The target was a bacterial multi-ubiquitin domain-containing protein: MSALPNVKPYDPGDKAPKPEKTVTIVINGQQKTVGKQEELTFEEVVTLSGEVPSPGSVGVQYSIQYTRGHGSKPAGTLVEGQSVKVKDGMEFDVTPTNRS

The starting binder was a nanobody of 126 residues: QVQLVESGGGLVQPGGSLRLSCAASGFVPLFKSRLRMGWFRQAPGQGLEAVAAITISSGSTYYADSVKGRFTISRDNSKNTLYLQMNSLRAEDTAVYYCAAQSVAYFPYLLIPYYWGQGTLVTVSS

Predicted starting complex, target first:
């Protein structure tokens, strides 16, 4: 579910280069392709889930939990300001909390 | 928590100039290697339109066709401050201007900005 009402798509033409190797992760039950050595921030995981804040959205916050991560921390919570290294088959649950 | 605060809006005559500033704070240093900052605008009754953006690490810029040659986006390397210099302003530039921040990491998907400011009003009228 997207909270972003009317932003027109645009192509800034400055994406990072496509990586040579990719992995598949799962966000809210949907497969997403990312670079094999990609480190994803909290904000990027929210954006990939399709749950994005907008200027008119007040009080929306997000909870992110992950499983099947790397061996030293295979499960946990991802919070704002943090990032996590991806692994093939890693799963993320993104939930808006609607606190207001 | 990341905060974006715009300033510099106001009333200006057609053909005039205005400079917008966006002060960024919070977790911005954690994202600067993959961060694009930019300006979006919303005219009354319209959707949001991307105006200009700059990728922090590379300095690469984007401009909407409607503003090319009139607007310049820039960033102070010693500060977390984004600027939009607006010259040759027209009535159709009247809008609330928002500062925004998004990731430039590679995805086969369009990423929309996650962080937004509260906006600053620019009115171009005689």
């Amino acid at each position: 579910m997207s909270a972003l009402p009317n932003v027109k798509p645009y192509d800034p033409g400055d994406k990072a280069p496509k990586p040579e190797k990719t992995v598949t992760i799962v966000i809210n039950g949907q497969q997403k392709t990312v670079g094999k050595q990609e480190e994803l921030t909290f904000e990027e995981v929210v954006t990939l889930s399709g749950e994005v804040p907008s200027p008119g959205s007040v009080g929306v916050q997000y909870s992110i939990q992950y499983t099947r991560g790397h061996g030293s921390k295979p499960a946990g919570t991802l919070v704002e300001g943090q990032s996590v290294k991806v692994k093939d088959g890693m799963e993320f649950d993104v939930t808006p909390t609607n606190r207001s | 928590q990341v905060q974006l605060v715009e300033s510099g809006g106001g009333l200006v005559q057609p053909g005039g100039s205005l400079r917008l500033s966006c002060a960024a704070s919070g977790f911005v240093p954690l994202f600067k290697s993959r961060l694009r900052m930019g300006w979006f605008r919303q005219a009354p009754g319209q959707g949001l339109e991307a105006v200009a953006a700059i990728t922090i690490s590379s300095g690469s810029t984007y401009y909407a066709d409607s503003v090319k040659g009139r607007f310049t986006i820039s960033r102070d390397n010693s500060k977390n401050t984004l600027y939009l210099q607006m010259n040759s302003l027209r009535a159709e530039d009247t809008a609330v201007y928002y500062c925004a921040a998004q990731s430039v990491a590679y995805f086969p998907y369009l990423l929309i900005p996650y962080y937004w400011g509260q906006g600053t009003l620019v009115t171009v009228s005689s």

The site combined an extended, proline-rich stretch of the target, from P5 to P19, with a folded surface where acidic E38, E43 and E44 lay beside nonpolar F42, V46 and L48. The nanobody met it with its binding loops (CDR1, CDR2 and CDR3) and part of its framework. Numbering is sequential along each chain and follows no antibody scheme. All structures and binding effects described here were computed, not measured. Each step mutated the best design so far, called the parent, and was judged against it.

The first step changed Y to F at position 62 and Y to D at position 115, and the binder was predicted to be looser than the parent. In the parent, binder Y62 lay against target Y10 and P12, while binder Y115 hydrogen-bonded to target E43 and E80. The variant could not be placed reliably. An aspartate facing those glutamates may have been repelled, although the hydroxyl lost at position 62 could also have mattered.

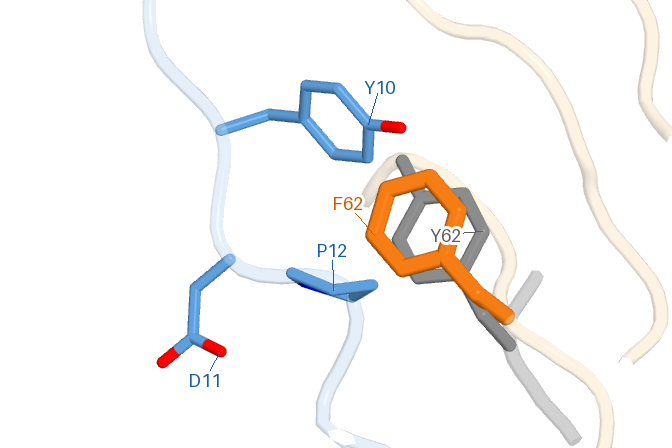
Y to F at position 62 is shown with target Y10, D11 and P12, with the old side chain gray, the new one orange and the target blue. Throughout, dashed lines are the polar contacts of just the one model drawn; only those that persist from model to model count as bonds in the text.

With Y to L at both positions 106 and 114, the binder's modelled hold on the target was much weaker. Both tyrosines belonged to CDR3: Y106 had rested along target A16 to P19, and Y114 had nestled among target F42, E43, V46, P53 and Y62. No dependable model of the new complex emerged, but leucine plausibly lacked the broad, flat face needed to cover these surfaces.

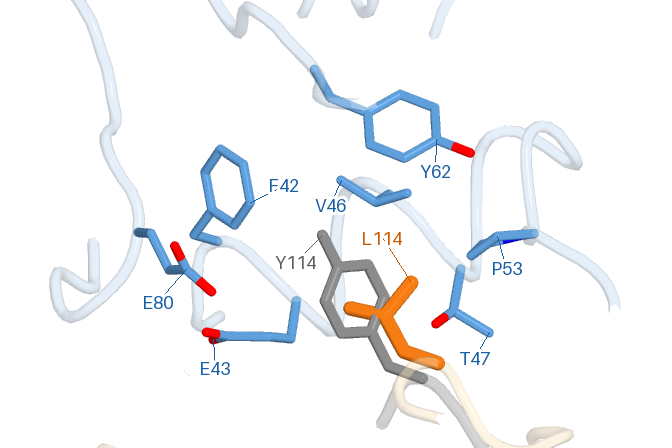
Y to L at position 114 is shown among target F42, E43, V46, P53 and Y62.

When F to P at position 107 and Y to L at position 114 were introduced into the parent, predicted binding declined. Binder F107 had covered a hydrophobic patch of target V34, L40 and L48. Proline removed that ring and restricted the backbone, while leucine again removed the ring at 114. The variant's placement was uncertain, and either mutation could have been responsible.

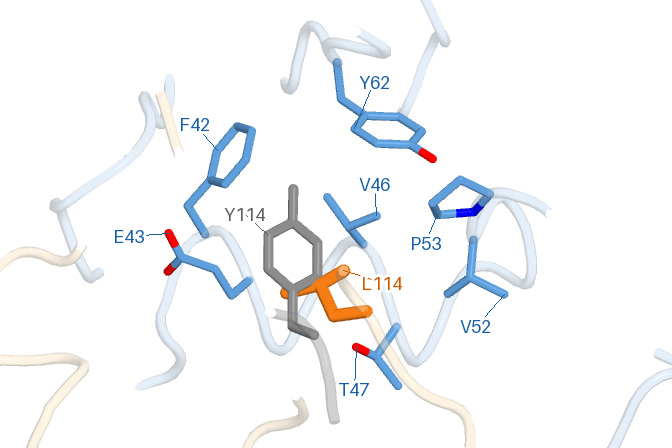
Y to L at position 114 is shown near target F42, V46, V52, P53 and Y62.

The next step paired F to I at position 27 with Y to N at position 114, and the computed interaction suffered badly. Binder F27, in CDR1, had made no lasting target contact, so suspicion fell on the small, polar asparagine replacing a well-packed ring. Without a trustworthy structure, however, an effect of I27 on loop shape could not be excluded.

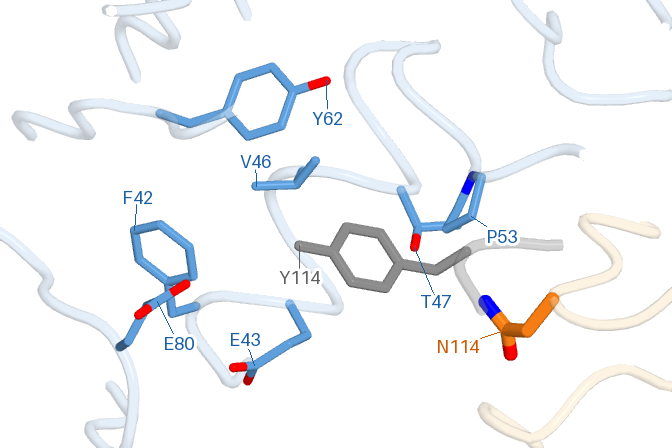
Y to N at position 114 is shown with target F42, E43, V46, P53 and Y62.

A variant carrying L to G at position 110 and Y to L at position 114 lost predicted strength against the parent. Binder L110 had touched target P9, and glycine offered no side chain for that contact while probably making CDR3 more flexible. The modelling settled on no clear arrangement, and this cost could not be separated from that of losing Y114.

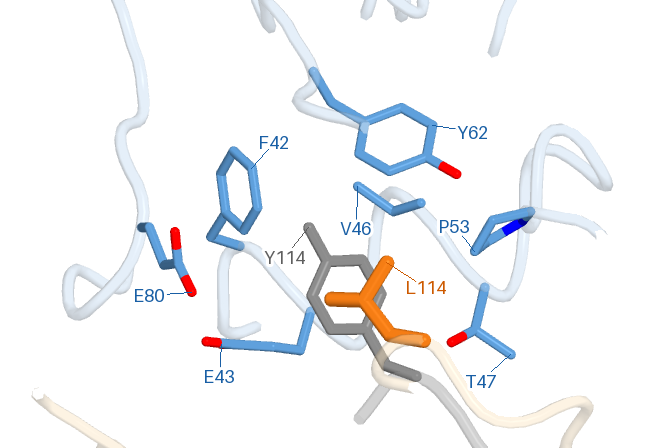
Y to L at position 114 is shown beside target F42, V46, T47, P53 and Y62.

For Q to Y at position 102 with Y to R at position 114, the calculations suggested far poorer binding. Binder Q102 had hydrogen-bonded to target Y10, where a bulky ring may have fitted badly. Arginine at 114 might have complemented target E43, but the rest of that pocket was largely nonpolar. Neither idea could be checked, because the variant had no reliable bound position.

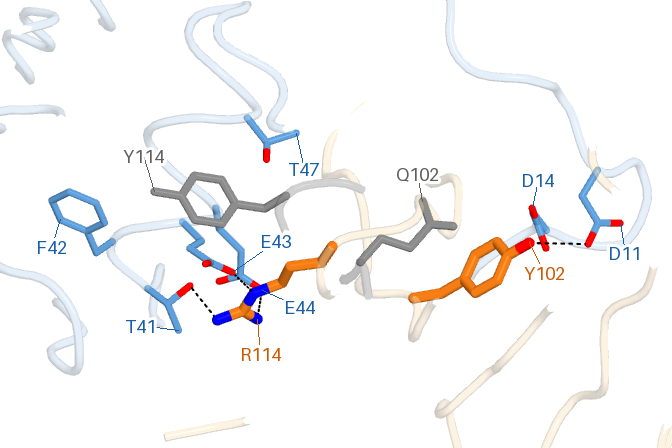
Y to R at position 114 and Q to Y at position 102 are shown with target D11, D14, F42, E43 and E44.

Changing Y to T at position 106 and Y to W at position 114 gave a binder expected to be looser than the parent. Its contacts remained unresolved. Threonine was probably too short to span target A16 to P19, and tryptophan may have been too large for the pocket by target F42. Keeping position 114 aromatic was not enough in this pairing.

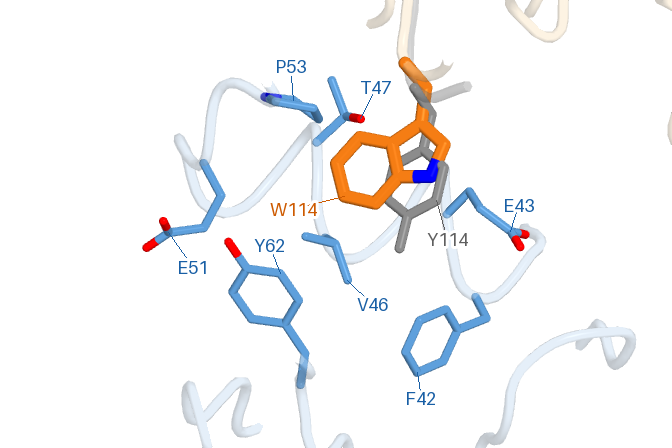
Y to W at position 114 is shown among target F42, E43, V46, P53 and Y62.

With T to R at position 55 and P to Q at position 108, the modelled hold was much stronger. In CDR2, T55 had hydrogen-bonded to target D14, whereas R55 lay against that residue and bonded to its backbone. In CDR3, P108 had grazed target T33, and Q108 grazed T47 instead. Binder L30 gained packing against target E39 and T41, although binder Q102 and V104 lost their hydrogen bonds. Arginine's reach or release from proline's rigidity may have helped, but the step did not distinguish them. This variant became the parent.

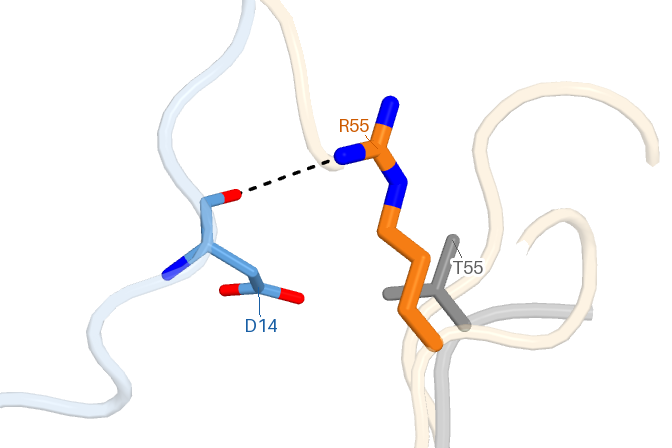
T to R at position 55 is shown beside target D14.

When A to N at position 105 and F to P at position 107 entered this new parent, predicted binding declined sharply. Binder N105 formed hydrogen bonds with target E39 and E44, but P107 only brushed target D14, where F107 had packed against a patch including V34, L40 and L48. The whole binder shifted, and its L30 and F31 lost contacts. The new polar bonds apparently could not replace the hydrophobic packing.

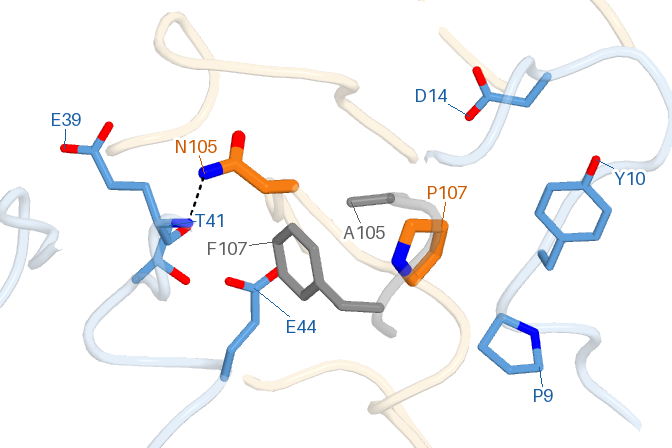
F to P at position 107 and A to N at position 105 are shown with target D14, E39 and E44, the old binder overlaid on the new pose.

After F to D at position 31 and Y to F at position 106, the computed interaction suffered. Binder F31 had leaned on target E43, whereas D31 kept no stable contact, perhaps because like charges repelled. Residue 106 left target K18 and P19 for the patch around V34, L40 and L48, while binder F107 picked up target P19. A seemingly conservative mutation thus accompanied a rearrangement of CDR3, though its share of the loss was unknown.

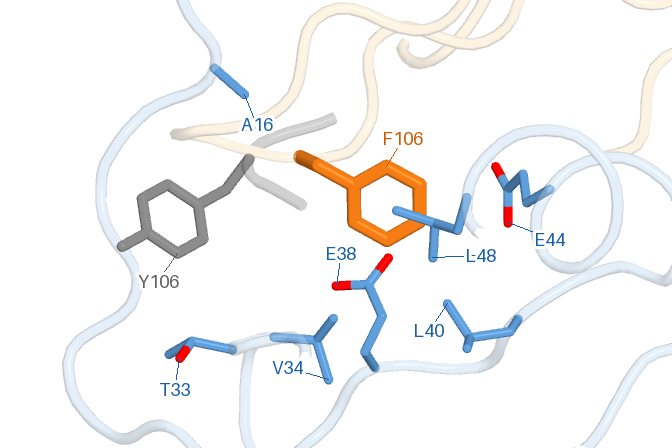
Y to F at position 106 is shown with target V34, E38, L40, E44 and L48.

The variant with V to S at position 28 and A to N at position 105 gained predicted strength over the parent. Binder S28 touched target G81 just as valine had. A105 had only skimmed target A16, but the longer, polar N105 hydrogen-bonded to target E38, and binder Y106 and F107 added packing on target P17 and T33, respectively. Better seating of CDR3 was a plausible cause, although neither mutation was tested alone. Both were carried forward.

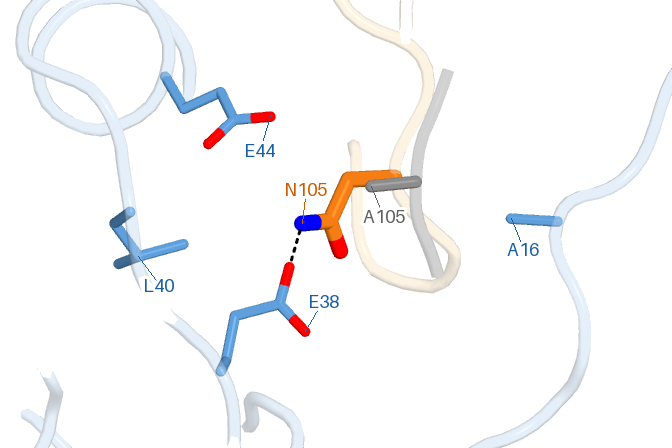
A to N at position 105 is shown with target A16, E38, L40 and E44.

For R to N at position 55 alone, the calculations suggested essentially unchanged binding. Asparagine still lay against target D14 and hydrogen-bonded to it, implying that a positive charge was dispensable here. Elsewhere, binder Q102 regained its bond to target Y10 while binder N105 lost its bond to target E38. The parent, with R55, was retained.

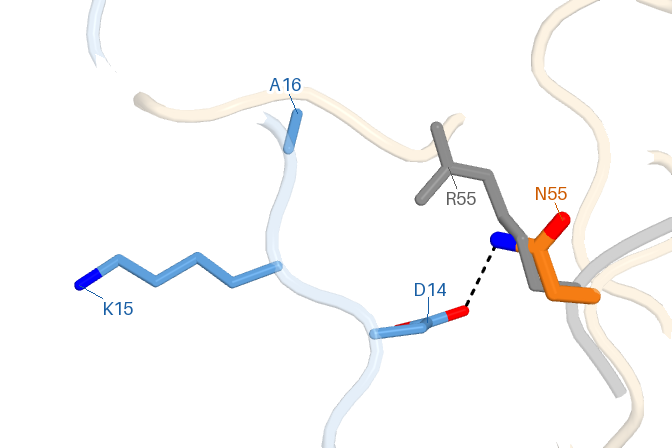
R to N at position 55 is shown beside target D14, K15 and A16.

Changing Y to A at position 62 and S to E at position 103 gave a binder predicted to be far looser than the parent. Binder Y62 had covered target Y10, D11 and P12, and binder S103 had hydrogen-bonded to target E44. No credible complex was obtained. Alanine probably left a gap, and glutamate may have crowded and repelled the acidic partner that serine had suited.

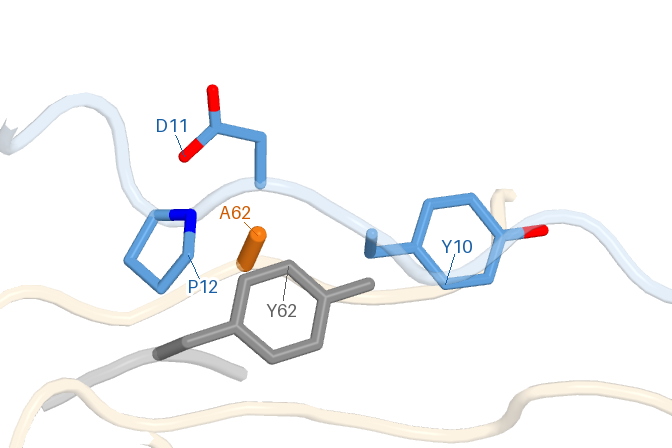
Y to A at position 62 is shown with target Y10, D11 and P12.

With R to Y at position 34 and I to F at position 112, the modelled hold was much weaker. In CDR1, R34 had formed salt bridges with target E38 and E44 and bonded to the backbone of E39, whereas Y34 merely rested on target A16. In CDR3, F112 kept isoleucine's contacts with target V7 and V52 but lost P5, and neighbouring binder L111 parted from target Y10. Lost charge pairing was a likely cause, though the bulkier F112 may have contributed.

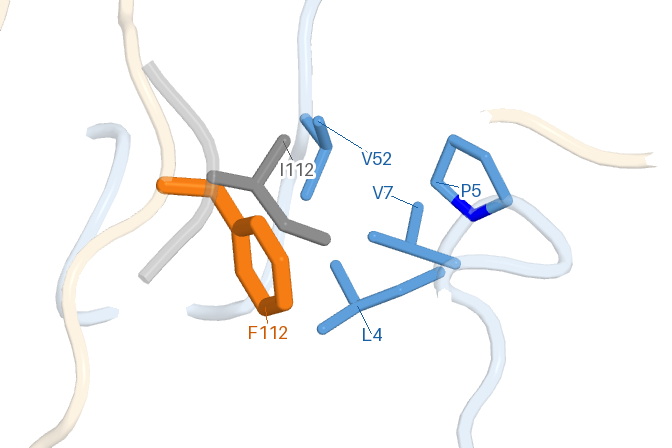
I to F at position 112 is shown with target L4, P5, V7 and V52.

When R to M at position 36 and R to N at position 55 were introduced together, predicted binding declined. Binder R36 had touched target P12 and R55 had held target D14, but neither replacement maintained a contact. Binder F40 also lost target Y10. Because N55 alone had been tolerated in the same parent, the result pointed to M36, acting either by itself or in combination with N55.

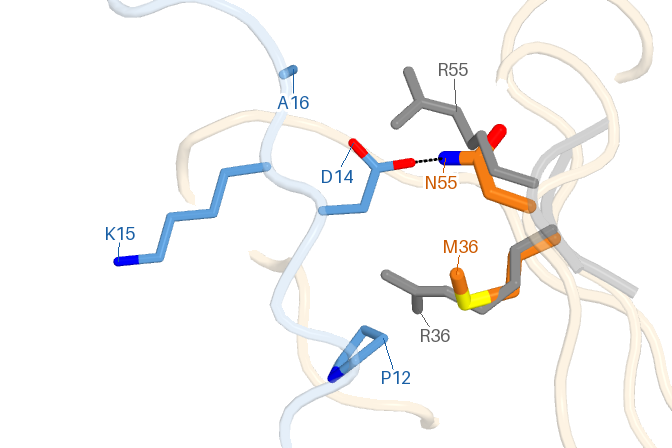
R to N at position 55 and R to M at position 36 are shown with target P12, D14, K15 and A16.

After Y to H at position 109, the computed interaction benefited. In CDR3, Y109 had lain against target L48, while the smaller, more polar histidine made no persistent target contact. The gain belonged to this single mutation, but the contacts did not explain it. H109 was kept.

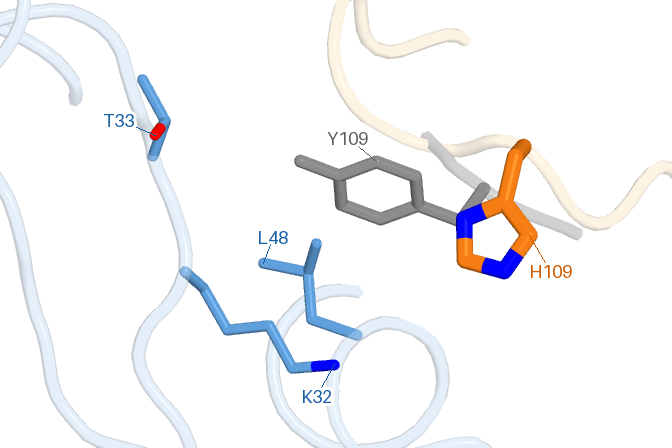
Y to H at position 109 is shown near target K32, T33 and L48.

That variant was the best of the series and was predicted to bind far better than the starting nanobody. It carried V to S at position 28, T to R at 55, A to N at 105, P to Q at 108 and Y to H at 109.

Its sequence was: QVQLVESGGGLVQPGGSLRLSCAASGFSPLFKSRLRMGWFRQAPGQGLEAVAAIRISSGSTYYADSVKGRFTISRDNSKNTLYLQMNSLRAEDTAVYYCAAQSVNYFQHLLIPYYWGQGTLVTVSS

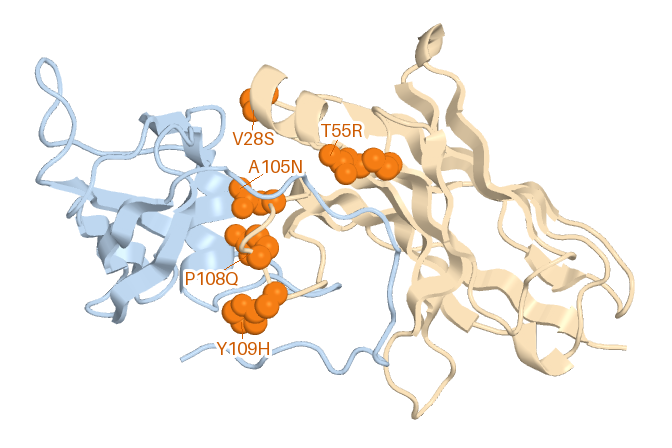
The whole final complex is shown with the target pale blue, the binder pale orange and the side chains that differ from the start as orange spheres.

Overall, the predictions favored a binder with aromatic CDR3 side chains spread over the target's nonpolar surfaces: Y106 along target A16 to P19, F107 near target V34, and Y114 against target V46, P53 and Y62. Binder Y62 similarly covered target Y10 to P12. Every variant that replaced one of these rings fared worse, although each also carried a second mutation. Framework L48 and W116, which were never varied, added hydrogen bonds to the target's backbone.

Opposite the target's acidic residues, the predictions favored positive charge or hydrogen-bond donors: binder R34 and a small S103 at target E44, N105 at target E38, Y115 at target E43 and E80, and either R or N at position 55 beside target D14, with binder R36 retained. The preferred design also had H109 and Q108, the latter finally hydrogen-bonding to target T47 and the backbone of E44. The changes to avoid, as far as paired mutations could show, were acidic side chains at binder positions 31, 103 and 115, proline at 107, loss of the arginine at 34, and replacement of the tyrosine at 114.